Swapping side chains on a minibinder for a Streptomyces HEPN domain protein

The target was a SAV-6107-like HEPN domain-containing protein from Streptomyces, possibly a single domain of it: MQRQEAVWQARRDAYASFLGQIEVMKRAIAHMQATAGMYEEGLGRSGADLTAAKEAMARTFEVLWFRESALRLSVDTDEADRAEALMVLARRAMEHAEDFADAAWSAQRGPYEPGRRLDAAMRELHGGVLEWTRTARRNLEGGAQATD

The starting binder was an 87-residue minibinder: MKSKSKLSKEERKEVIKKAIKKGKEKYKKGLITPDALVWIMENGNLLMIADSQDYDDEEDYDEAFDKYLEKVDYIEKLAKEYKKKRK

Folding the sequences together gives this model.
């Protein structure tokens, strides 16, 4: 009984930690998108702001990878596979944000198509997080159901 | 207690797009900083991919949406005060 509660608490903490870091990742990507979008409009003041946004996004992904690795120690294979699928979506969105930034900075490529791909990747990531959260909630129901 | 929003998903996106457009216009006129415009664009984009259906409580999304618009308005008011100070 006490061991079962400890297992559920550790799992809940791992889910919350990973979900929280995914939201931080989404914000870092959105910040990169906004920063690069200013260059696309010819409104940017400094390349240092774009460099800082790229570095923050990369560091955020490293932390996300670490949190996903920790989650895999607390969950079964199906849950681990779903978390890995989210990592793929986050990586893809990050890559599209970098491509958008490169296009926005370069005079040789229009940023329209990279921006569309970034928007789509962010929607896919958002939808993936929503589905993952619903599944995670169901998996924790046995330990968290107090109202029934 | 705030009123529940009656705007559709599409209507909310249009409101956010207008806020971003207005922010860009004020930035081009020198009325807000680059950081303020980035904030408006970043948070607007995040709200556009979210929906009231993505929240456990529709009031939480409505609150976030309302707070975004309040902050945009506040940024613009500060810009007007800064413009006066510059002269």
């Amino acid at each position: 009984m006490q061991r079962q509660e400890a297992v559920w608490q550790a799992r809940r903490d791992a889910y919350a930690s990973f979900l929280g870091q995914i939201e931080v990742m989404k914000r870092a990507i959105a910040h990169m998108q906004a920063t690069a979008g200013m260059y696309e409009e010819g409104l940017g003041r400094s390349g240092a702001d774009l460099t800082a946004a790229k570095e923050a996004m990369a560091r955020t992904f490293e932390v996300l990878w670490f949190r996903e690795s920790a989650l895999r120690l607390s969950v079964d294979t199906d849950e681990a596979d779903r978390a890995e699928a989210l990592m793929v979506l986050a990586r893809r969105a990050m890559e599209h944000a970098e491509d958008f930034a490169d296009a926005a900075w370069s005079a040789q490529r229009g940023p329209y198509e990279p921006g569309r791909r970034l928007d789509a990747a962010m929607r896919e990531l958002h939808g993936g997080v929503l589905e993952w959260t619903r599944t995670a909630r169901r998996n924790l129901e046995g330990g968290a159901q107090a109202t029934d | 207690m705030k009123s529940k929003s009656k705007l559709s998903k599409e209507e909310r996106k249009e409101v956010i797009k207008k806020a971003i457009k207005k922010g860009k216009e004020k930035y081009k006129k020198g009325l807000i900083t680059p950081d303020a415009l980035v904030w408006i664009m970043e948070n607007g984009n995040l709200l556009m991919i979210a929906d009231s259906q993505d929240y456990d409580d529709e009031e939480d999304y409505d609150e976030a949406f309302d707070k975004y618009l309040e902050k945009v308005d506040y940024i613009e008011k500060l810009a007007k005060e800064y413009k006066k100070k510059r002269k």

The site was mostly helical. One stretch of the target ran from K26 and R27 past A30, H31 and A34 to M38 and E41, then into a loop bearing L43, G44 and R45. Another supplied D119, M122, R123, H126 and L130. The binder laid its second helix across this surface, with its first helix near the target's L43. All structures and effects described here were computed from a model of the complex, and none was measured. Each candidate was compared with the parent sequence, meaning the best design up to that point, and swaps always refer to binder positions.

The first candidate combined P34Y and L46A, both in the second helix, and came out far behind in the prediction. In the parent, P34 had only grazed the target's M38 and R45, while L46 lay against its R27 and A30. The model could not place the variant reliably. A bulky ring may have crowded the target's loop, or alanine may have left a gap, but the two effects could not be separated.

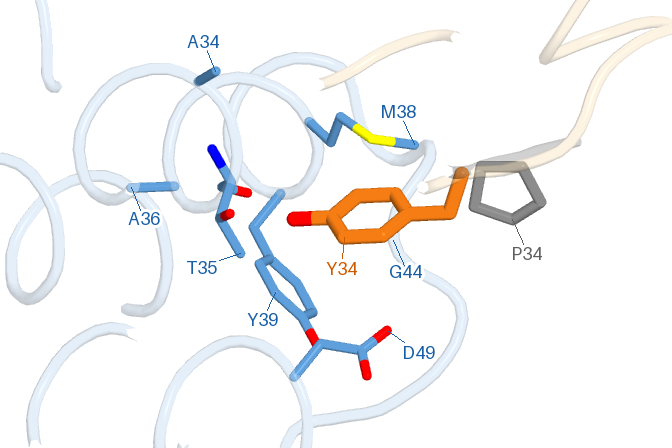
P34Y overlaid on the parent's pose near target M38, G44 and D49, with the old side chain gray, the new one orange and target residues blue. The close-ups each come from a single predicted structure, whose polar contacts are dashed; the text counts only contacts that most of the models share.

P34E with I49V came out ahead. Where proline had made little contact, glutamate rested on the target's G44, hydrogen-bonded to the backbone of its R45 and formed a salt bridge with that arginine. These gains plausibly outweighed the nearby negative charge of the target's D49. The smaller V49 kept isoleucine's contacts with target M122, R123 and H126. Elsewhere, binder L46, A50 and S52 gained packing, and D54 lost a hydrogen bond. Neither swap could take sole credit, and both entered the parent sequence.

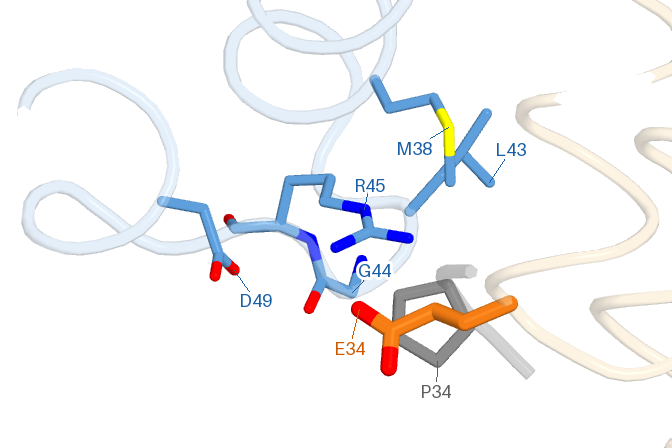
P34E beside the target's G44, R45 and D49.

Pairing N43M with N45D put the next candidate far behind, with no dependable pose. Binder N43 had hydrogen-bonded to the target's R27, a role methionine is poorly suited to fill. N45 had only brushed the target's Q33, and aspartate added a charge there. Either change could have been responsible.

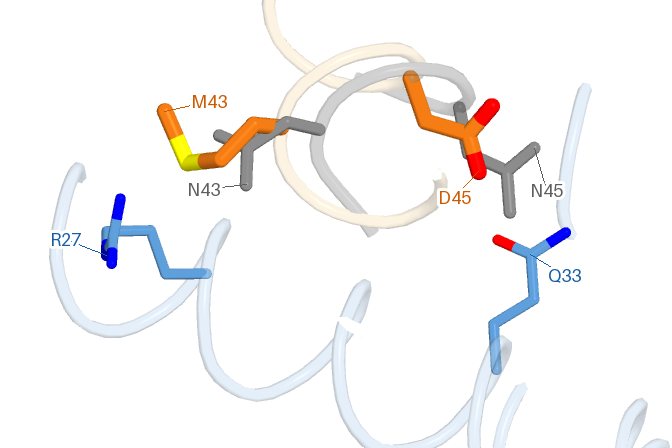
N43M and N45D with the target's R27 and Q33.

L46K, on its own, also fell far behind in the prediction. Leucine had packed against the target's K26, R27 and A30, and with lysine the model found no convincing arrangement. Lysine and arginine have greasy stems that a leucine can lean on, but their tips are positive, so another positive charge among them was probably unwelcome.

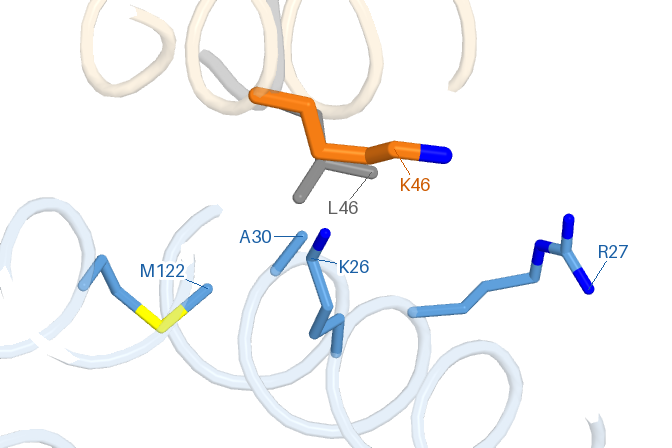
L46K among the target's K26, R27, A30 and M122.

The charge reversal D35K came out far behind. Aspartate had formed a salt bridge with the target's R45, whereas lysine found no lasting partner. The neighboring binder residues suffered too: E34 lost its packing on target G44 and its backbone hydrogen bond, and L37 left target L43. Repulsion from the arginine may have loosened the binder's hold on the whole loop.

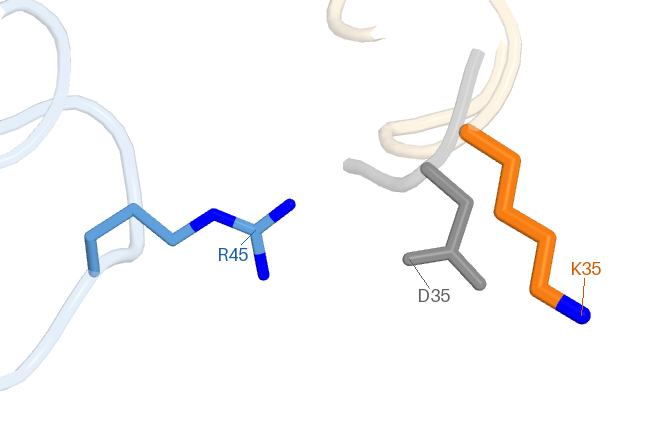
D35K and the target's R45.

With E42L, the prediction placed the candidate far behind its parent. Glutamate, midway along the second helix, had lain against the target's A30 and H31 and hydrogen-bonded to the histidine. Leucine offers carbon for packing but cannot make that bond, and the complex became uncertain. The polar tip appeared to matter here.

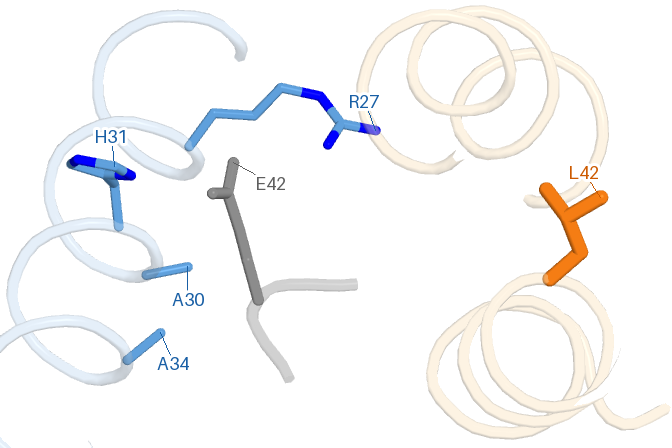
E42L overlaid on the parent's pose, near target R27, A30, H31 and A34.

D35W came out far behind as well. The aspartate that had paired with the target's R45 gave way to a large neutral ring, and no trustworthy pose emerged. Tryptophan can stack against arginine in some settings, but together with the lysine result this suggested that the position favored a small acidic side chain.

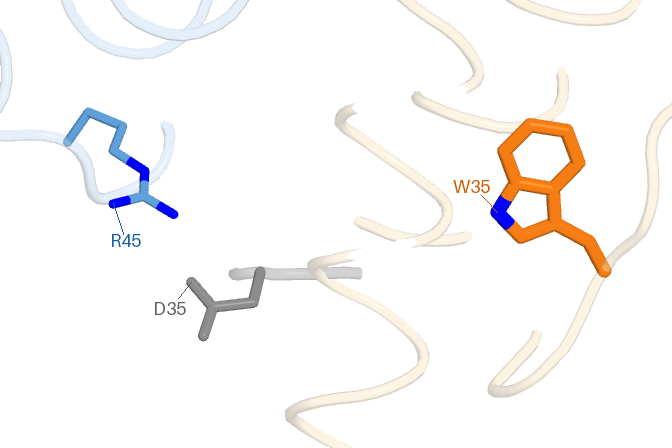
D35W overlaid on the parent's pose beside target R45.

A candidate carrying N45D and A50L landed far behind, again without a reliable placement. Binder N45 had been at the edge of target Q33, and A50 had sat against target H126, where leucine may have been too large. N45D had now appeared in two poorly rated candidates, but never alone, so its share remained unknown.

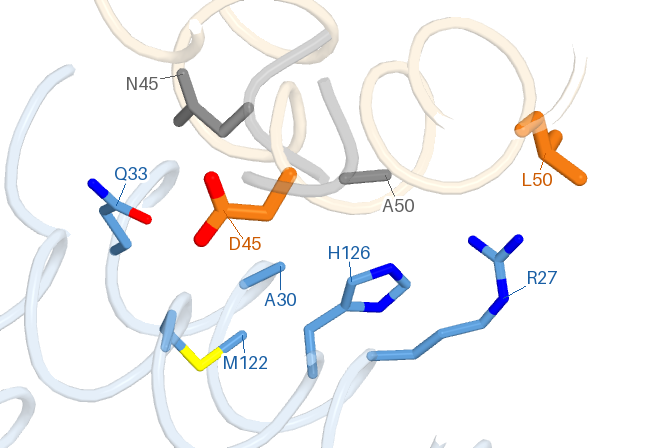
N45D and A50L overlaid on the parent's pose, near target Q33, M122 and H126.

V38L, N45Y, V49T and Y55E together came out ahead in the prediction. At binder position 38, valine had touched the target's M38 and R45, while the longer leucine reached H31 and A34 as well as M38. Y45 packed on target Q33 and A34, where asparagine had hardly made contact. T49 kept target M122 and R123 but let go of H126. At the start of the third helix, Y55 had skimmed target L130 and E55 had no regular partner. Binder S52 and Q53 also lost contacts. Fuller packing along the second helix may explain the net gain, and all four swaps were carried forward.

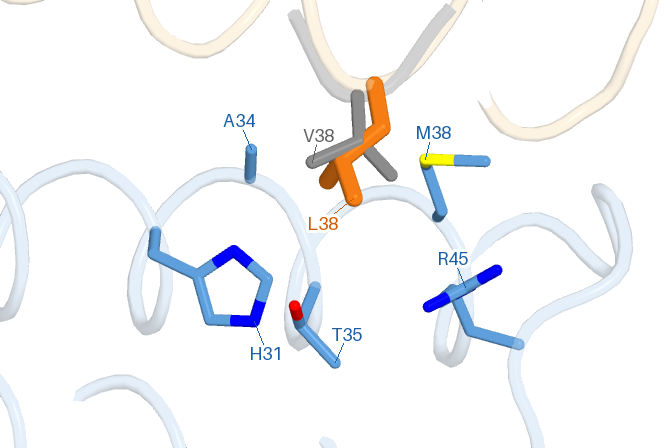
V38L with the target's H31, A34, M38 and R45.

I20K, in the first helix, moved the design ahead again and joined the parent sequence. Neither isoleucine nor lysine made steady contact with the target. Binder Y45, however, now packed on target A30 and D119 and hydrogen-bonded to D119. Binder Y45 and M41 both left target A34, and K24 lost its packing on target E41. The effect was presumably indirect, and the contacts did not reveal how the swap produced it.

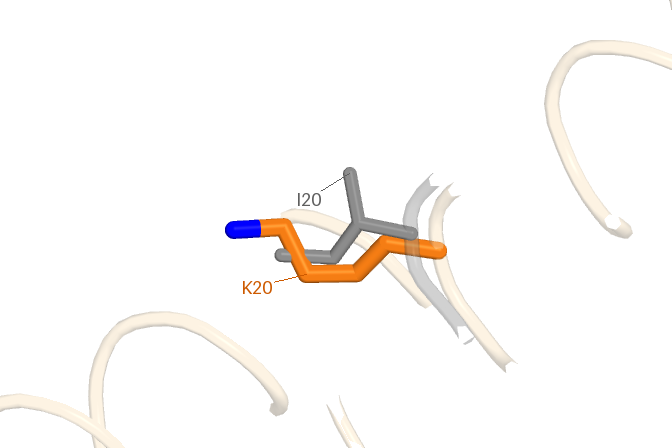
I20K, with no target residue near enough to be drawn.

The reversion L38V came out level with the parent, which was retained. Valine gave up the target's H31 and A34, kept its M38 and regained its R45. The salt bridges from binder D35 to target R45 and from binder D56 to target R134 also disappeared. Either hydrophobic side chain seemed to serve, so leucine was unlikely to explain the earlier four-swap gain by itself.

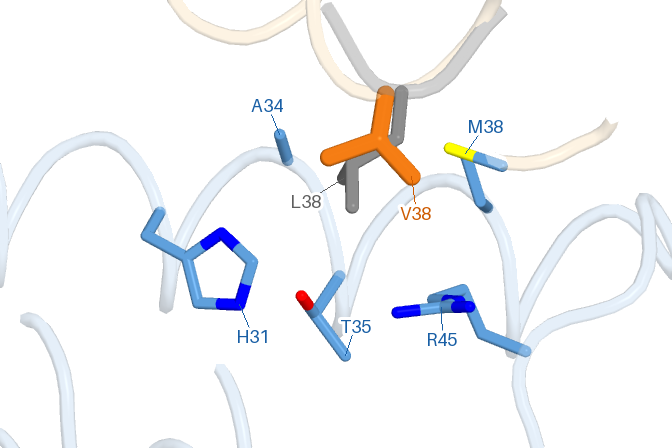
L38V with the target's H31, A34, M38 and R45.

Y45N with K71F came out behind. Tyrosine had spanned both stretches of the site, packing on target A30, Q33, D119 and M122 and hydrogen-bonding to D119. Asparagine reached only Q33, although binder T49 picked up target R123. Position 71, in the third helix, had no steady target contact with either side chain. Losing the ring was therefore the likelier cause, though K71F could have acted indirectly.

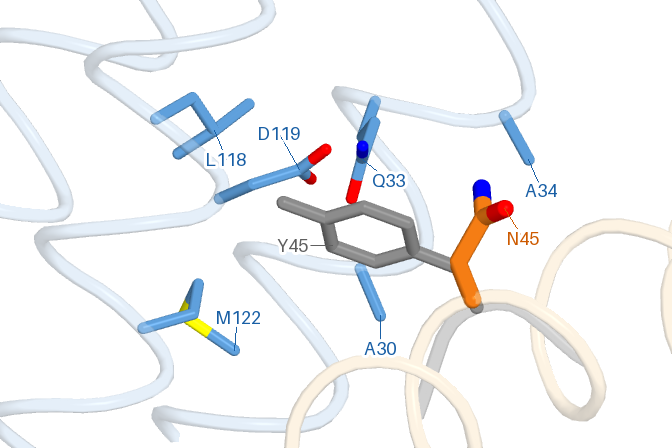
Y45N near the target's A30, Q33, D119 and M122.

The single swap E34L left the candidate far behind in the prediction. Glutamate had packed on the target's G44 and R45 and paired with the arginine's charge. With leucine the binder shifted, and the new side chain merely grazed target D119. Binder L38 came away from target A34, and binder E42 and Y45 lost their hydrogen bonds. The acid thus seemed to help hold the entire helix in register.

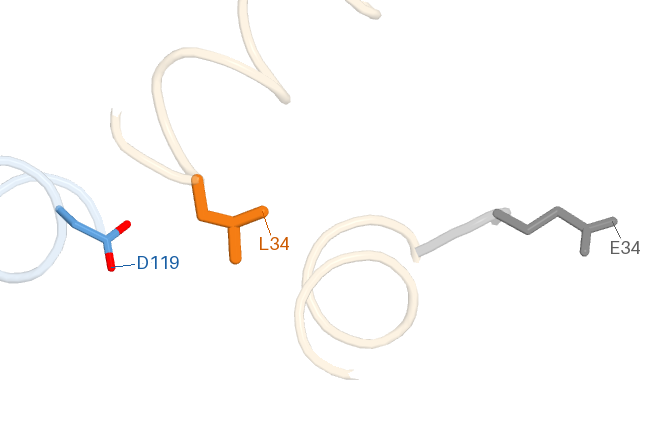
E34L near target D119, with the parent binder overlaid on the new pose.

L37H and A50I together came out far behind, and the model settled on no credible complex. Binder L37 had nestled against the target's M38 and L43, a greasy patch less suited to polar histidine. A50 had packed on target H126 with a backbone hydrogen bond to it. As with leucine earlier, a larger residue may have blocked that close approach, but neither enlargement was tested alone.

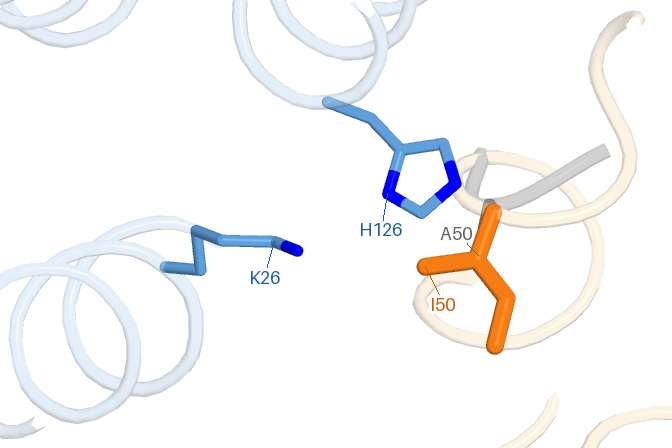
A50I with the target's K26 and H126.

The prediction put Y27E, K28Q, E34H and D56S, made together, far behind. Binder Y27 and K28 had both lain on the target's L43, and neither replacement held on to it. H34 still touched target G44 but lacked the salt bridge to R45, and S56 lost aspartate's pairing with target R134. Binder Y45 also parted from target D119, and L46 from target K26. With both ends of the interface affected, no single swap could be blamed.

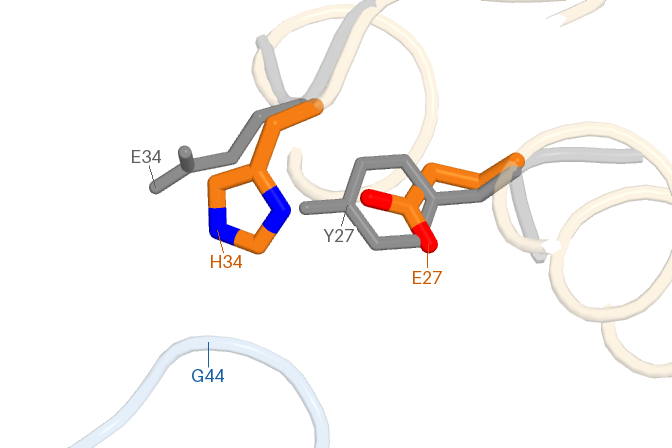
E34H and Y27E with target G44, the parent binder overlaid on the new pose.

Another candidate, with Y27M, E34Y, L46V and M48F, came out far behind and could not be positioned with confidence. It changed the ring resting on target L43, removed the acid facing target R45 and shortened the leucine against target K26, R27 and A30. Binder M48 had only brushed target R123. The outcome fitted the earlier sensitivity of binder positions 34 and 46 without isolating either.

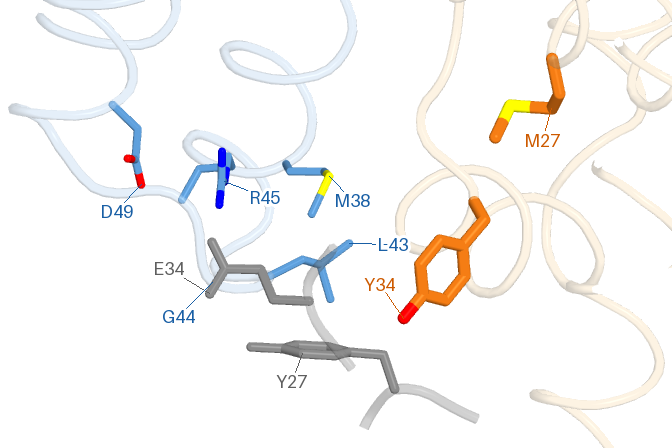
E34Y and Y27M overlaid on the parent's pose, near target M38, L43, G44 and R45.

E34Q, L37G, E42A and Y45Q jointly fell far behind. Q34, similar in shape to glutamate but uncharged, only skimmed the target's loop, and binder D35 lost its salt bridge there too. G37 kept just a trace of contact with target M38. A42 still touched target A30 but no longer H31, and Q45 preserved the hydrogen bond to target D119 without tyrosine's packing. New contacts from binder Y27 and L38 evidently did not make up for these losses.

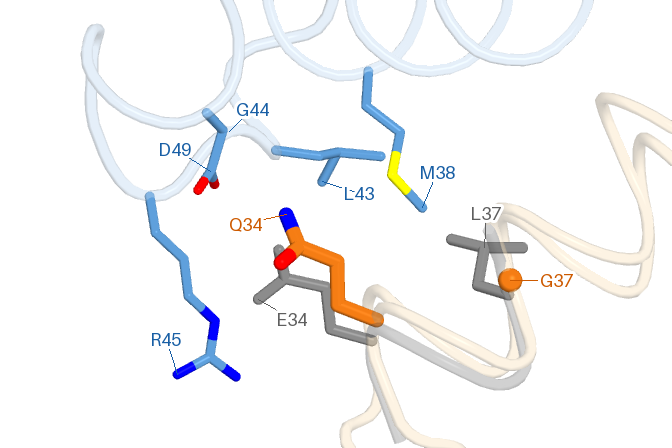
E34Q and L37G with the target's M38, L43, G44 and R45.

The best design overall carried I20K, P34E, V38L, N45Y, I49T (by way of valine) and Y55E. It came out far ahead of the starting binder, with a confidently predicted interface.

Its sequence was: MKSKSKLSKEERKEVIKKAKKKGKEKYKKGLITEDALLWIMENGYLLMTADSQDEDDEEDYDEAFDKYLEKVDYIEKLAKEYKKKRK

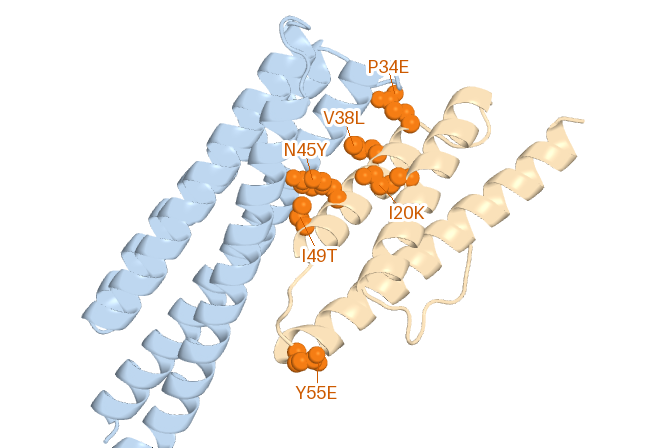
The whole final complex, with the target pale blue, the binder pale orange and side chains that differ from the start as orange spheres.

For this target, the predictions favored a binder whose second helix carried most of the interface. Single swaps gave the clearest support: acids at binder positions 34 and 35 facing the target's R45, glutamate at 42 to hydrogen-bond with its H31, and leucine at 46 against its K26, R27 and A30. Binder position 38 accepted leucine or valine against target M38, and lysine was preferred to isoleucine at 20 for unclear reasons.

Evidence from combined swaps, which was less certain, favored tyrosine at binder position 45 reaching target D119, leucine at 37 on target M38 and L43, and a small residue at 50 against target H126. Binder Y27 and K28 covered target L43 at one end, while D54 and D56 paired with target R134 at the other. The predictions argued against placing positive charge beside the target's R27 or R45, and against trading the acids at binder positions 34, 35 and 42 for hydrophobic side chains.